The target is an acyl carrier protein from Bacteria candidate phyla: MASIEERVRDLVIEQLGVKPEDVTPEASFIDDLGADSLDTVELVMAFEEAFDLEIPDEDAEKMVTVGDAVKYLESRQTS

The starting antibody Fv, numbered sequentially along each chain: VH: EVKLVESGGGLVKPGGSLKLSCTASGITIGEYGMSWVRQIPEKRLEWVASIESGGGTYYPDSVKGRFTISRDNVRNILYLQMSSLRSEDTALYYCARGRFFKYWGQGTLVTVSS VL: DIVMTQAAFSNPVTLGTSASISCRSTKSLLRSNGRSPLYWYLQKPGQSPQLLIYQGSIRFSGVPDRFSSSGSGTDFTLRISRVEAEDVGVYYCAQSLGKSATFGGGTKLEIK

Predicted structure:
């Protein structure tokens, strides 16, 4: 089974059309990976679907980097 | 489980007003964008209003100035205030989550007829 | 304004065979990332619309893999392999390139 980090990386690569080597924990979706506002909304919906949860807009806004998303989704999966 | 239930539809004369409600459970509507979409009989779906979690509102030209989307985050209810109603506003009105309409209610029928 | 066009009826299909539903936009929906903000919804008889496919090709949770979408720029096709009786309904395409959404007129899937 793929780890949460691996699953997040795969979604980011697929959704943003970026190279795997550019998807690091420190990579910013907007500044480093070229996402615009539509891309970020659609990426959040992909996370909701993949992890079977609802992500409030306030929480989505705090997910600036790939690492932020991984930590968030890990915290939501511990219960 | 997310559930959206619309109410407040009915028969109204042209020029009249009506306020629709959408009661939500399974989500806190203040944390998401919310929308109204209508289905005109024998015609396609038409988006008519959205409200962002931060409070910004958006409308197509067909209803701008006549319809107002709002919400009560304490009661978890979305509203659509409609005024200056026309026969072409006759439709089944759905509330939906987001600008991509992830979840839909069952709709409430508004009929504008003299 | 971006106009989405669909035929009102599909060619009637036999259960277990494939169906295709076309959607055409007046403006290219292709973004620089290779994705199109095209959405497909199904409205079964007596029900509200439900999301099937988002971002042009990604199936929503719970949608069977016999549903797929393809297309480029202005021309899109929803394909339903092994059509089942429960697939009956009206299929809508929609675009969300800006802050507003526009829907096609819907295509009714007919089974002979």
């Amino acid at each position: 089974m793929a780890s949460i980090e691996e699953r997040v990386r795969d979604l980011v690569i697929e959704q943003l059309g970026v190279k795997p080597e550019d998807v690091t924990p420190e990579a910013s979706f907007i500044d480093d990976l070229g996402a615009d506002s539509l891309d970020t909304v659609e990426l959040v919906m992909a996370f909701e679907e993949a992890f079977d949860l609802e992500i409030p807009d306030e929480d989505a806004e705090k997910m600036v980097t790939v690492g932020d998303a991984v930590k968030y989704l890990e915290s939501r999966q511990t219960s | 489980e997310v559930k959206l239930v619309e109410s407040g539809g009915g028969l109204v004369k042209p020029g009249g007003s009506l306020k629709l409600s959408c009661t939500a459970s399974g989500i806190t509507i203040g944390e998401y964008g919310m929308s109204w979409v209508r289905q005109i009989p024998e015609k396609r779906l038409e988006w008519v209003a959205s409200i962002e979690s931060g409070g910004g509102t958006y409308y197509p030209d067909s209803v701008k100035g006549r319809f107002t989307i709002s919400r009560d985050n304490v009661r978890n209810i979305l509203y659509l205030q409609m005024s200056s109603l026309r026969s072409e506003d006759t439709a089944l009105y759905y509330c939906a989550r987001g600008r991509f309409f992830k979840y839909w209610g069952q709709g409430t029928l508004v009929t504008v007829s003299s | 304004d971006i106009v989405m066009t669909q035929a009102a009826f599909s060619n009637p299909v036999t259960l277990g065979t494939s169906a295709s539903i076309s959607c055409r936009s007046t403006k290219s929906l292709l973004r620089s990332n290779g994705r199109s903000p095209l959405y497909w919804y199904l409205q079964k008889p007596g029900q509200s619309p439900q999301l099937l496919i988002y971002q042009g090709s990604i199936r929503f949770s719970g949608v069977p893999d016999r549903f797929s979408s393809s297309g480029s720029g202005t021309d899109f096709t929803l394909r339903i392999s092994r059509v089942e009786a429960e697939d009956v309904g009206v299929y809508y395409c929609a675009q969300s390139l800006g802050k507003s959404a526009t829907f096609g007129g819907g295509t009714k899937l007919e089974i002979k």

All structures and binding effects described here are model predictions, not experimental findings.

## Candidate 1

What does light Ile58→Lys in CDR-L2 do?

Result: It is computed to be favorable and is kept. Isoleucine only rests against target Gln15, whereas lysine hydrogen-bonds to it and forms a salt bridge with target Glu14. A long, positive side chain appears to suit this polar, acidic stretch of helix.

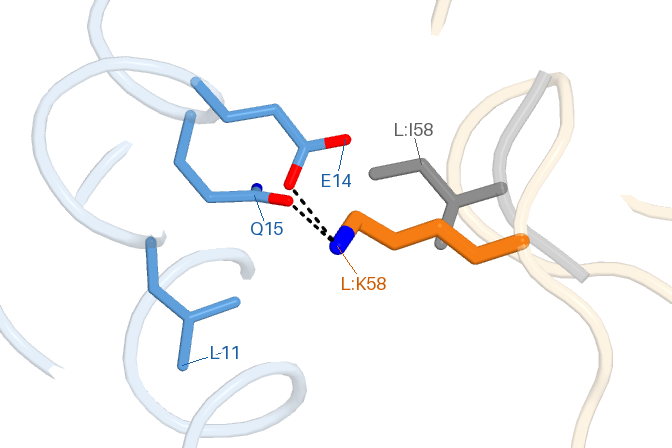
Light Ile58→Lys near target Glu14 and Gln15, with the old side chain gray, the new one orange and target residues blue. Only one of the repeated predictions is pictured each time, with dashes for its possible hydrogen bonds; the text follows the consensus of the predictions, so the two can differ.

## Candidate 2

How do light Asn33→Arg and Phe60→Ala fare together?

Result: The pair is computed to be unfavorable against the best design so far. Arginine replaces a hydrogen bond to target Asp39 with a salt bridge and reaches the backbone of target Leu16, Leu33 and Gly34. Alanine, however, gives up most of phenylalanine's packing on target Met45 and Glu49. Either mutation could be responsible.

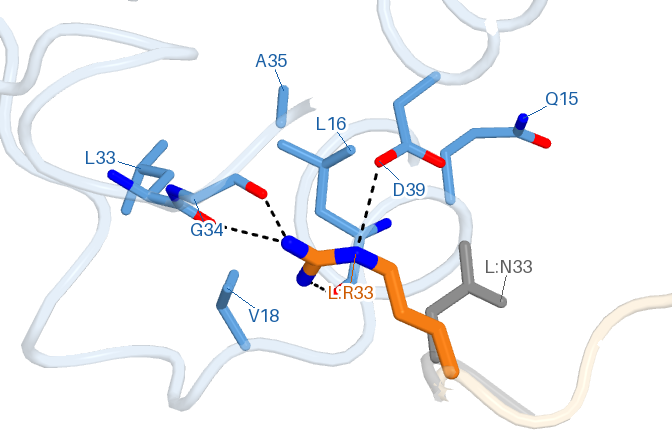
Light Asn33→Arg near target Leu16, Leu33, Gly34 and Asp39.

## Candidate 3

What about light Ser32→Arg with Phe60→Trp?

Result: This combination is computed to be favorable, and both mutations carry forward. Serine has no lasting target contact, while arginine pairs with target Asp36. Tryptophan keeps the packing on target Met45 and Glu49 with a larger ring. The added charge, the broader surface or both may help.

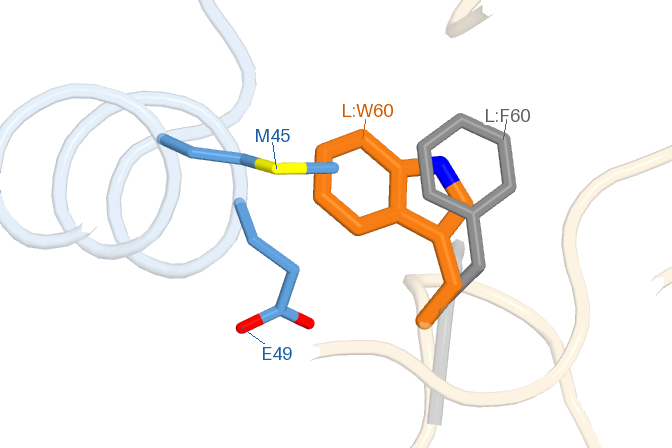
Light Phe60→Trp beside target Met45 and Glu49.

## Candidate 4

Do heavy Glu31→Asp and light Leu30→Glu make a difference?

Result: Together they are computed to be favorable and join the best design so far. Heavy Asp31 lies against target Pro56 and makes a backbone hydrogen bond with target Asp57, just as glutamate does. Neither residue at light position 30 steadily touches the target, so the contacts leave the gain unexplained.

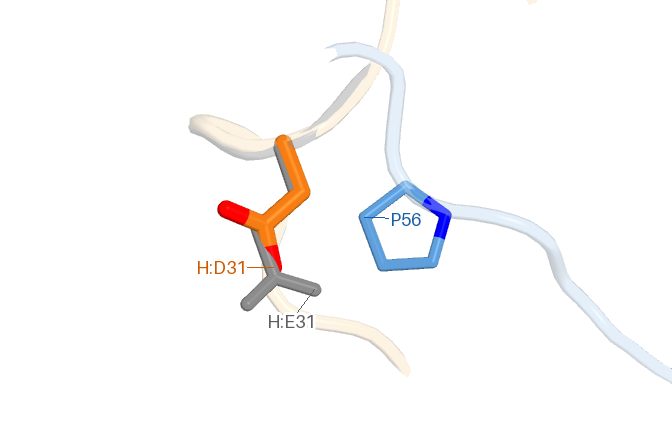
Heavy Glu31→Asp beside target Pro56.

## Candidate 5

What happens with light Asn33→Arg alone?

Result: It is computed to be strongly unfavorable. Asparagine now only grazes target Gln15, Leu16 and Gly17, yet with arginine the complex has no reliable predicted arrangement. CDR-L1 already carries light Arg31, Arg32 and Arg35, so more bulk and charge may be hard to accommodate.

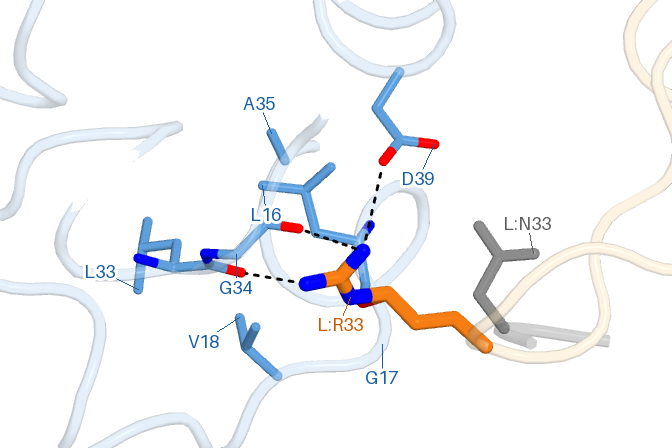
Light Asn33→Arg near target Leu16, Gly17 and Asp39.

## Candidate 6

How does the target respond to heavy Ser53→Arg with Arg99→Ile?

Result: The pair is computed to be highly unfavorable. Heavy Arg53 lies against target Asp57 and Glu58 and forms a salt bridge with target Glu61, but loses serine's hydrogen bond to Asp57. Heavy Ile99 drops a faint contact with target Leu38 and Val41 and removes a positive charge near an acidic partner. Their effects cannot be separated.

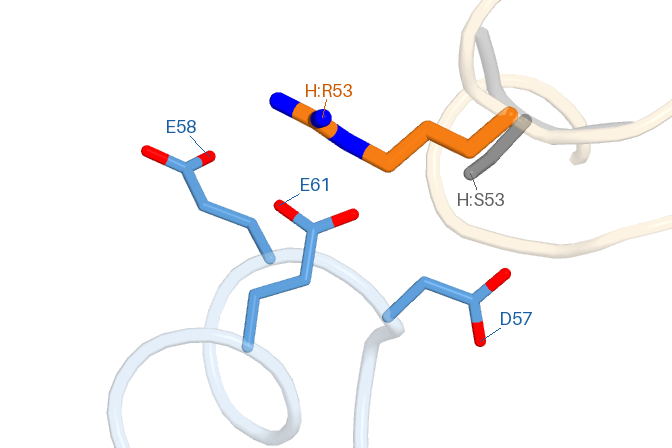
Heavy Ser53→Arg near target Asp57, Glu58 and Glu61.

## Candidate 7

What follows from heavy Lys102→Phe and light Gln55→Val?

Result: The change is computed to be strongly unfavorable, and no binding mode is predicted with confidence. In the best design so far, heavy Lys102 forms salt bridges with target Glu48 and Glu54, while light Gln55 hydrogen-bonds to target Gln15 and the backbone of target Glu42. Nonpolar side chains can supply none of these bonds, which probably explains the loss.

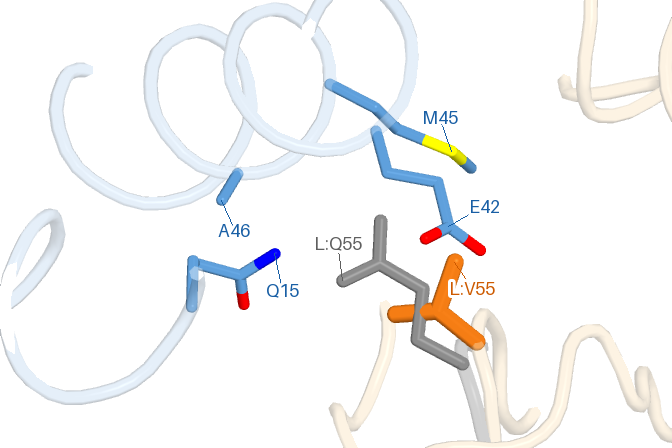
Light Gln55→Val, overlaid on the earlier design's pose, near target Gln15, Glu42 and Met45.

## Candidate 8

How do light Lys58→Asn and Trp60→Phe compare with the best design so far?

Result: They are computed to be unfavorable. Shorter, neutral asparagine scarcely reaches target Glu14 and Gln15, where lysine makes polar bonds. Phenylalanine still covers target Glu49 but loses target Met45. Both losses plausibly contribute.

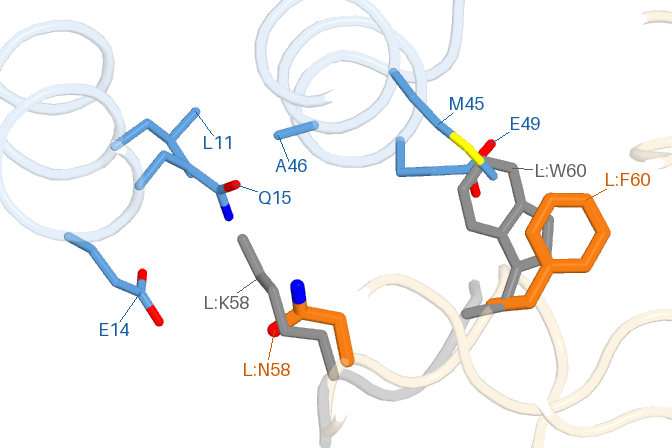
Light Lys58→Asn and Trp60→Phe near target Glu14, Gln15, Met45 and Glu49.

## Candidate 9

Does light Ser96→Ala in CDR-L3 matter?

Result: It is computed to be about neutral and is not kept. Either side chain only brushes target Leu38, so the hydroxyl seems to add little.

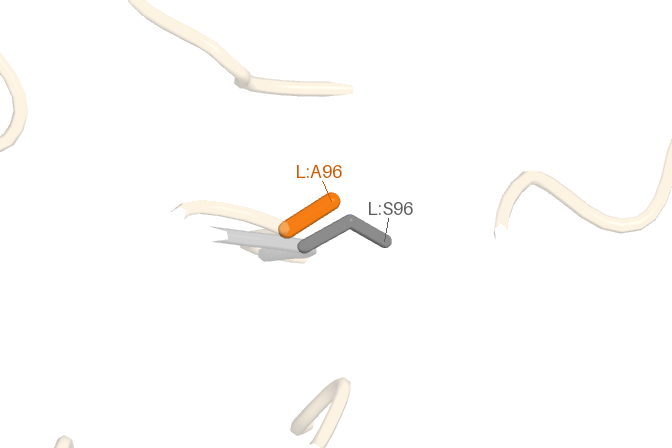
Light Ser96→Ala, with no target residue close enough to draw.

## Candidate 10

What is the effect of light Arg31→Gly?

Result: The effect is computed to be unfavorable. Arginine forms salt bridges with target Asp36 and Asp39 and leans on target Leu38. Glycine has no side chain to replace these contacts, the likely reason for the decline.

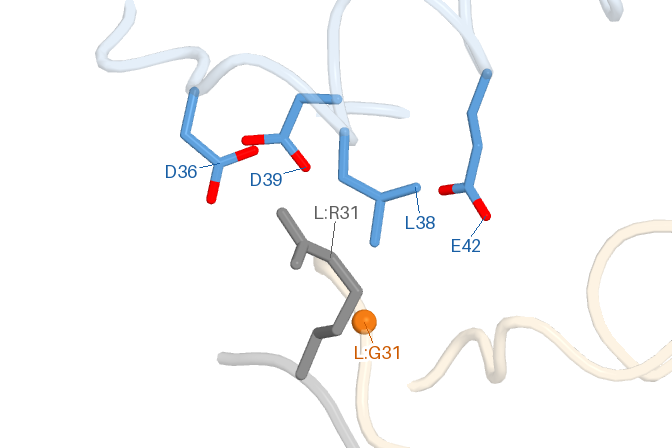
Light Arg31→Gly near target Asp36, Leu38 and Asp39.

## Candidate 11

How does light Pro37→Ser play out?

Result: Computed to be favorable, it enters the best design so far. Proline's packing on target Leu38 gives way to a hydrogen bond from serine to target Glu42. Light Arg31 also gains a salt bridge to that glutamate, while light Arg35 shifts from target Glu14 toward Gln15. A small donor seems to help CDR-L1 gather around the acidic helix.

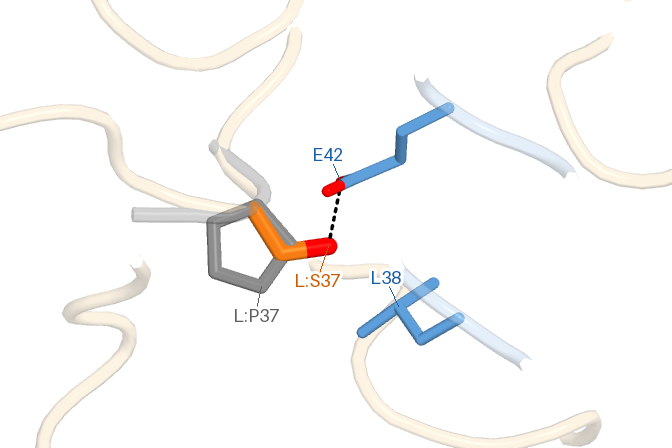
Light Pro37→Ser beside target Leu38 and Glu42.

## Candidate 12

What do heavy Ser53→His and Arg97→His bring?

Result: They are computed to be very unfavorable. Heavy His53 touches target Asp57 and Glu58 without serine's hydrogen bond to Asp57. At heavy position 97, the shorter, mostly uncharged histidine loses arginine's salt bridges to target Glu48 and Glu54. Either loss could account for the drop.

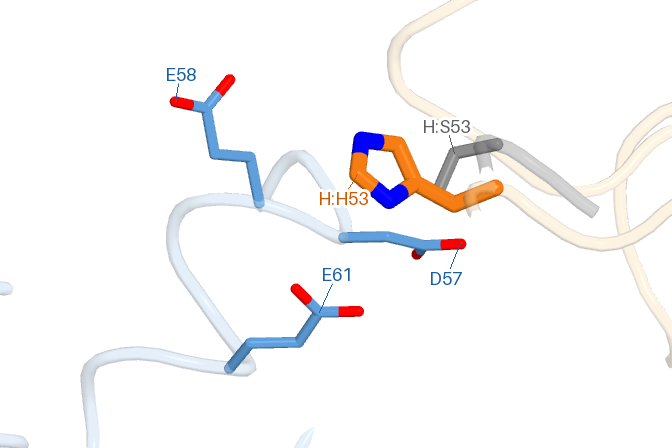
Heavy Ser53→His near target Asp57, Glu58 and Glu61.

## Candidate 13

What if the only mutation is light Gln55→His?

Result: This is computed to be strongly unfavorable, leaving no dependable model of the complex. Glutamine's flexible amide links target Gln15 with the backbone of target Glu42. Histidine is also polar, but its rigid ring may not reproduce that geometry, and the valine tried earlier has no polar group to do so.

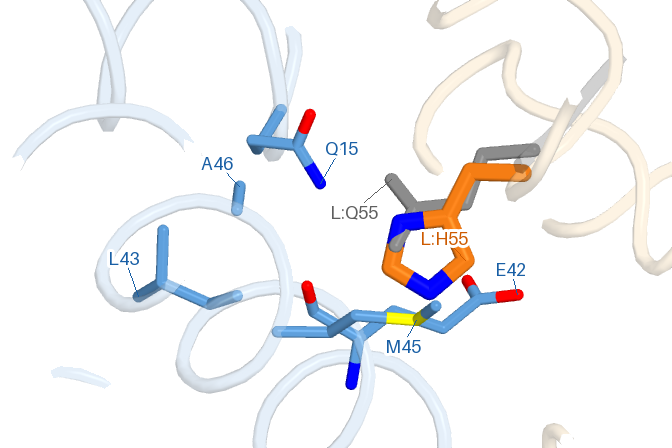
Light Gln55→His, overlaid on the earlier design's pose, near target Gln15, Glu42 and Met45.

## Candidate 14

Where does light Arg31→Met lead?

Result: It is computed to be highly unfavorable. Methionine preserves the contact with target Leu38 but forfeits the salt bridges to target Asp36, Asp39 and Glu42. Taken with the glycine result, this suggests that charge matters more here than packing.

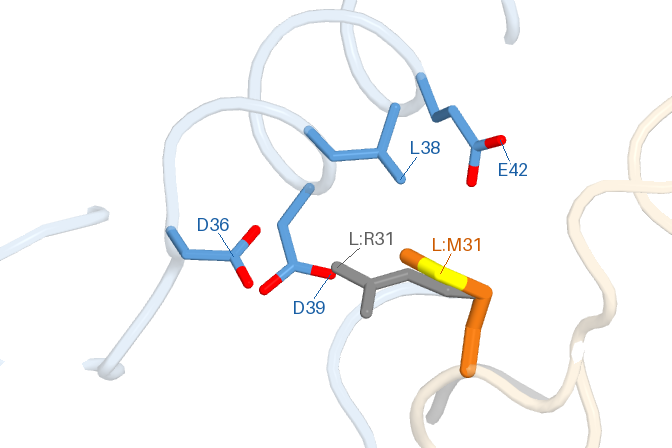
Light Arg31→Met near target Asp36, Leu38, Asp39 and Glu42.

## Candidate 15

Does light Leu97→Met in CDR-L3 change anything?

Result: The swap is computed to be essentially neutral, so leucine stays. Both hydrophobic side chains merely skim target Leu38, consistent with a peripheral position.

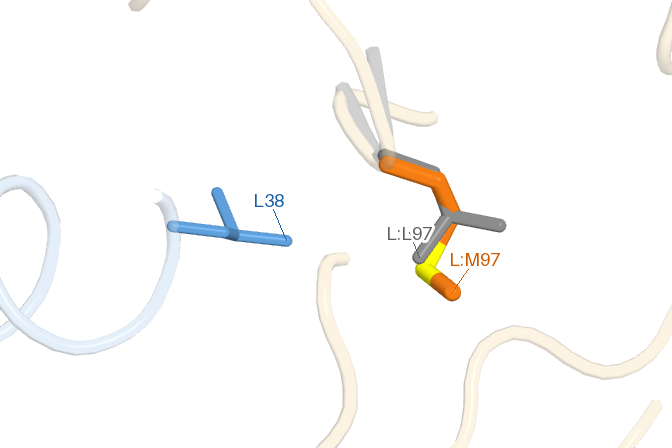
Light Leu97→Met near target Leu38.

## Candidate 16

How do heavy Tyr32→Trp and Gly33→Arg perform in CDR-H1?

Result: They are computed to be strongly unfavorable. Tryptophan covers target Glu54, Ile55 and Pro56 as tyrosine does, and heavy position 33 gains a backbone hydrogen bond to target Asp57. However, heavy Ser53 loses Asp57, heavy Arg97 loses target Glu48, and heavy Asp31 approaches the like charge of target Glu58. The added bulk may displace its neighbors.

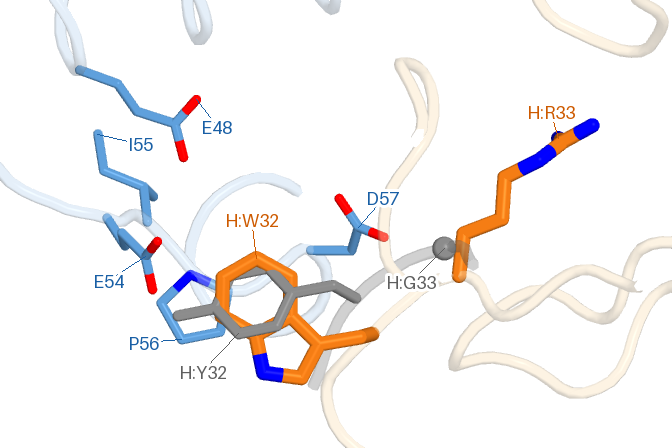
Heavy Tyr32→Trp and Gly33→Arg near target Glu54, Ile55, Pro56 and Asp57.

## Candidate 17

What does light Tyr54→His do in the framework?

Result: It is computed to be unfavorable. Tyrosine lies across target Met45, Ala46 and Glu49 and hydrogen-bonds to that glutamate. Histidine retains only Met45, suggesting that its smaller ring cannot span this helix face.

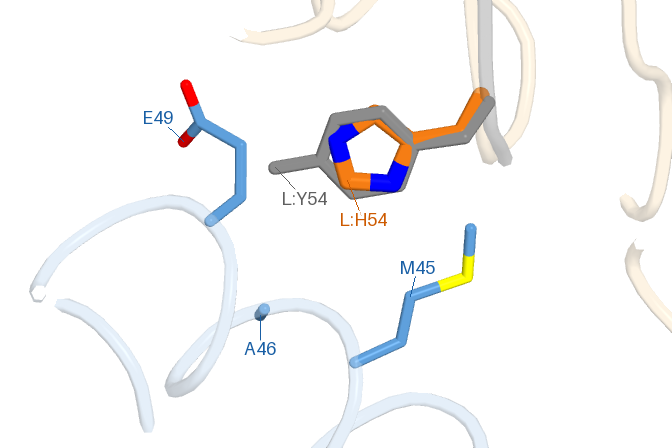
Light Tyr54→His beside target Met45, Ala46 and Glu49.

## Candidate 18

What comes of light Arg35→His with Lys58→Asn?

Result: The pair is computed to be unfavorable. Histidine hydrogen-bonds to target Glu14 but gives up arginine's salt bridges with target Asp39 and Glu42. Asparagine again loses lysine's bonds to target Glu14 and Gln15. Removing positive charge is a plausible cause, though neither mutation is isolated.

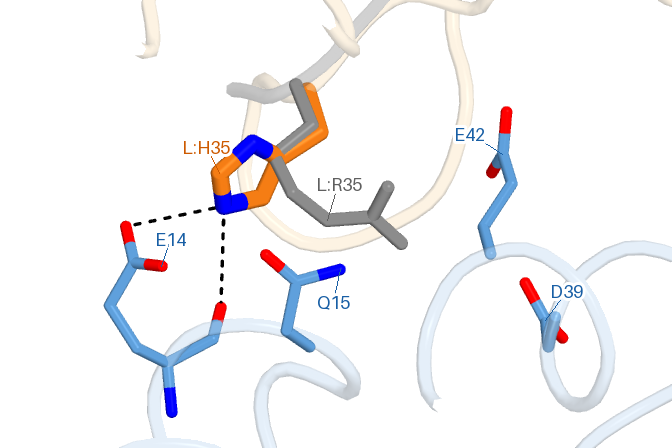
Light Arg35→His near target Glu14, Gln15, Asp39 and Glu42.

## What the predictions favor

The best design overall is candidate 11, computed to be far more favorable than the start. It carries heavy Asp31 and light Glu30, Arg32, Ser37, Lys58 and Trp60.

Its sequence: VH: EVKLVESGGGLVKPGGSLKLSCTASGITIGDYGMSWVRQIPEKRLEWVASIESGGGTYYPDSVKGRFTISRDNVRNILYLQMSSLRSEDTALYYCARGRFFKYWGQGTLVTVSS VL: DIVMTQAAFSNPVTLGTSASISCRSTKSLERRNGRSSLYWYLQKPGQSPQLLIYQGSKRWSGVPDRFSSSGSGTDFTLRISRVEAEDVGVYYCAQSLGKSATFGGGTKLEIK

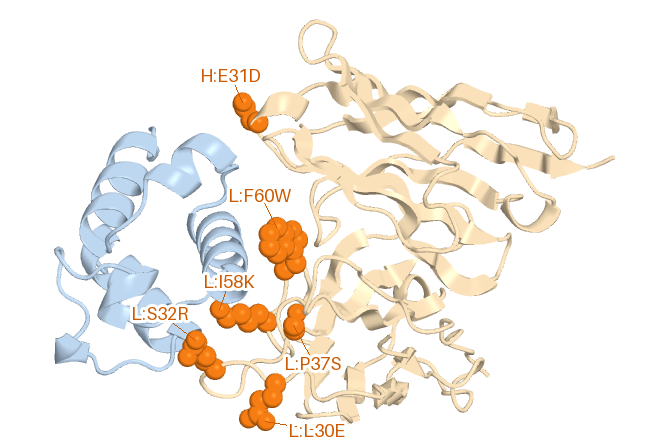
The final complex, with the target pale blue, the binder pale orange and side chains that differ from the start as orange spheres.

The predictions favor long, positive side chains placed against the target's acidic groups. Light Arg31, Arg32 and Arg35 serve the patch of target Asp36, Asp39 and Glu42, light Lys58 meets target Glu14, and heavy Arg97 and Lys102 hold target Glu48 and Glu54. Single mutations support light Arg31 and Lys58 most directly.

Between these charges, the models prefer well-fitted hydrogen-bonding groups: light Ser37 at target Glu42, light Gln55 between target Gln15 and Glu42, and probably heavy Ser53 at target Asp57. Aromatic rings suit the flatter contacts, with light Tyr54 and Trp60 over target Met45 and Glu49, and heavy Tyr32 along target Glu54 to Pro56.

The predictions argue against neutralizing the salt-bridging residues, replacing light Gln55 or shrinking light Tyr54. Positive charge also needs the right location, since candidates with arginine at light position 33 or heavy positions 33 and 53 are all computed to be unfavorable, although only the light-chain mutation is tried alone.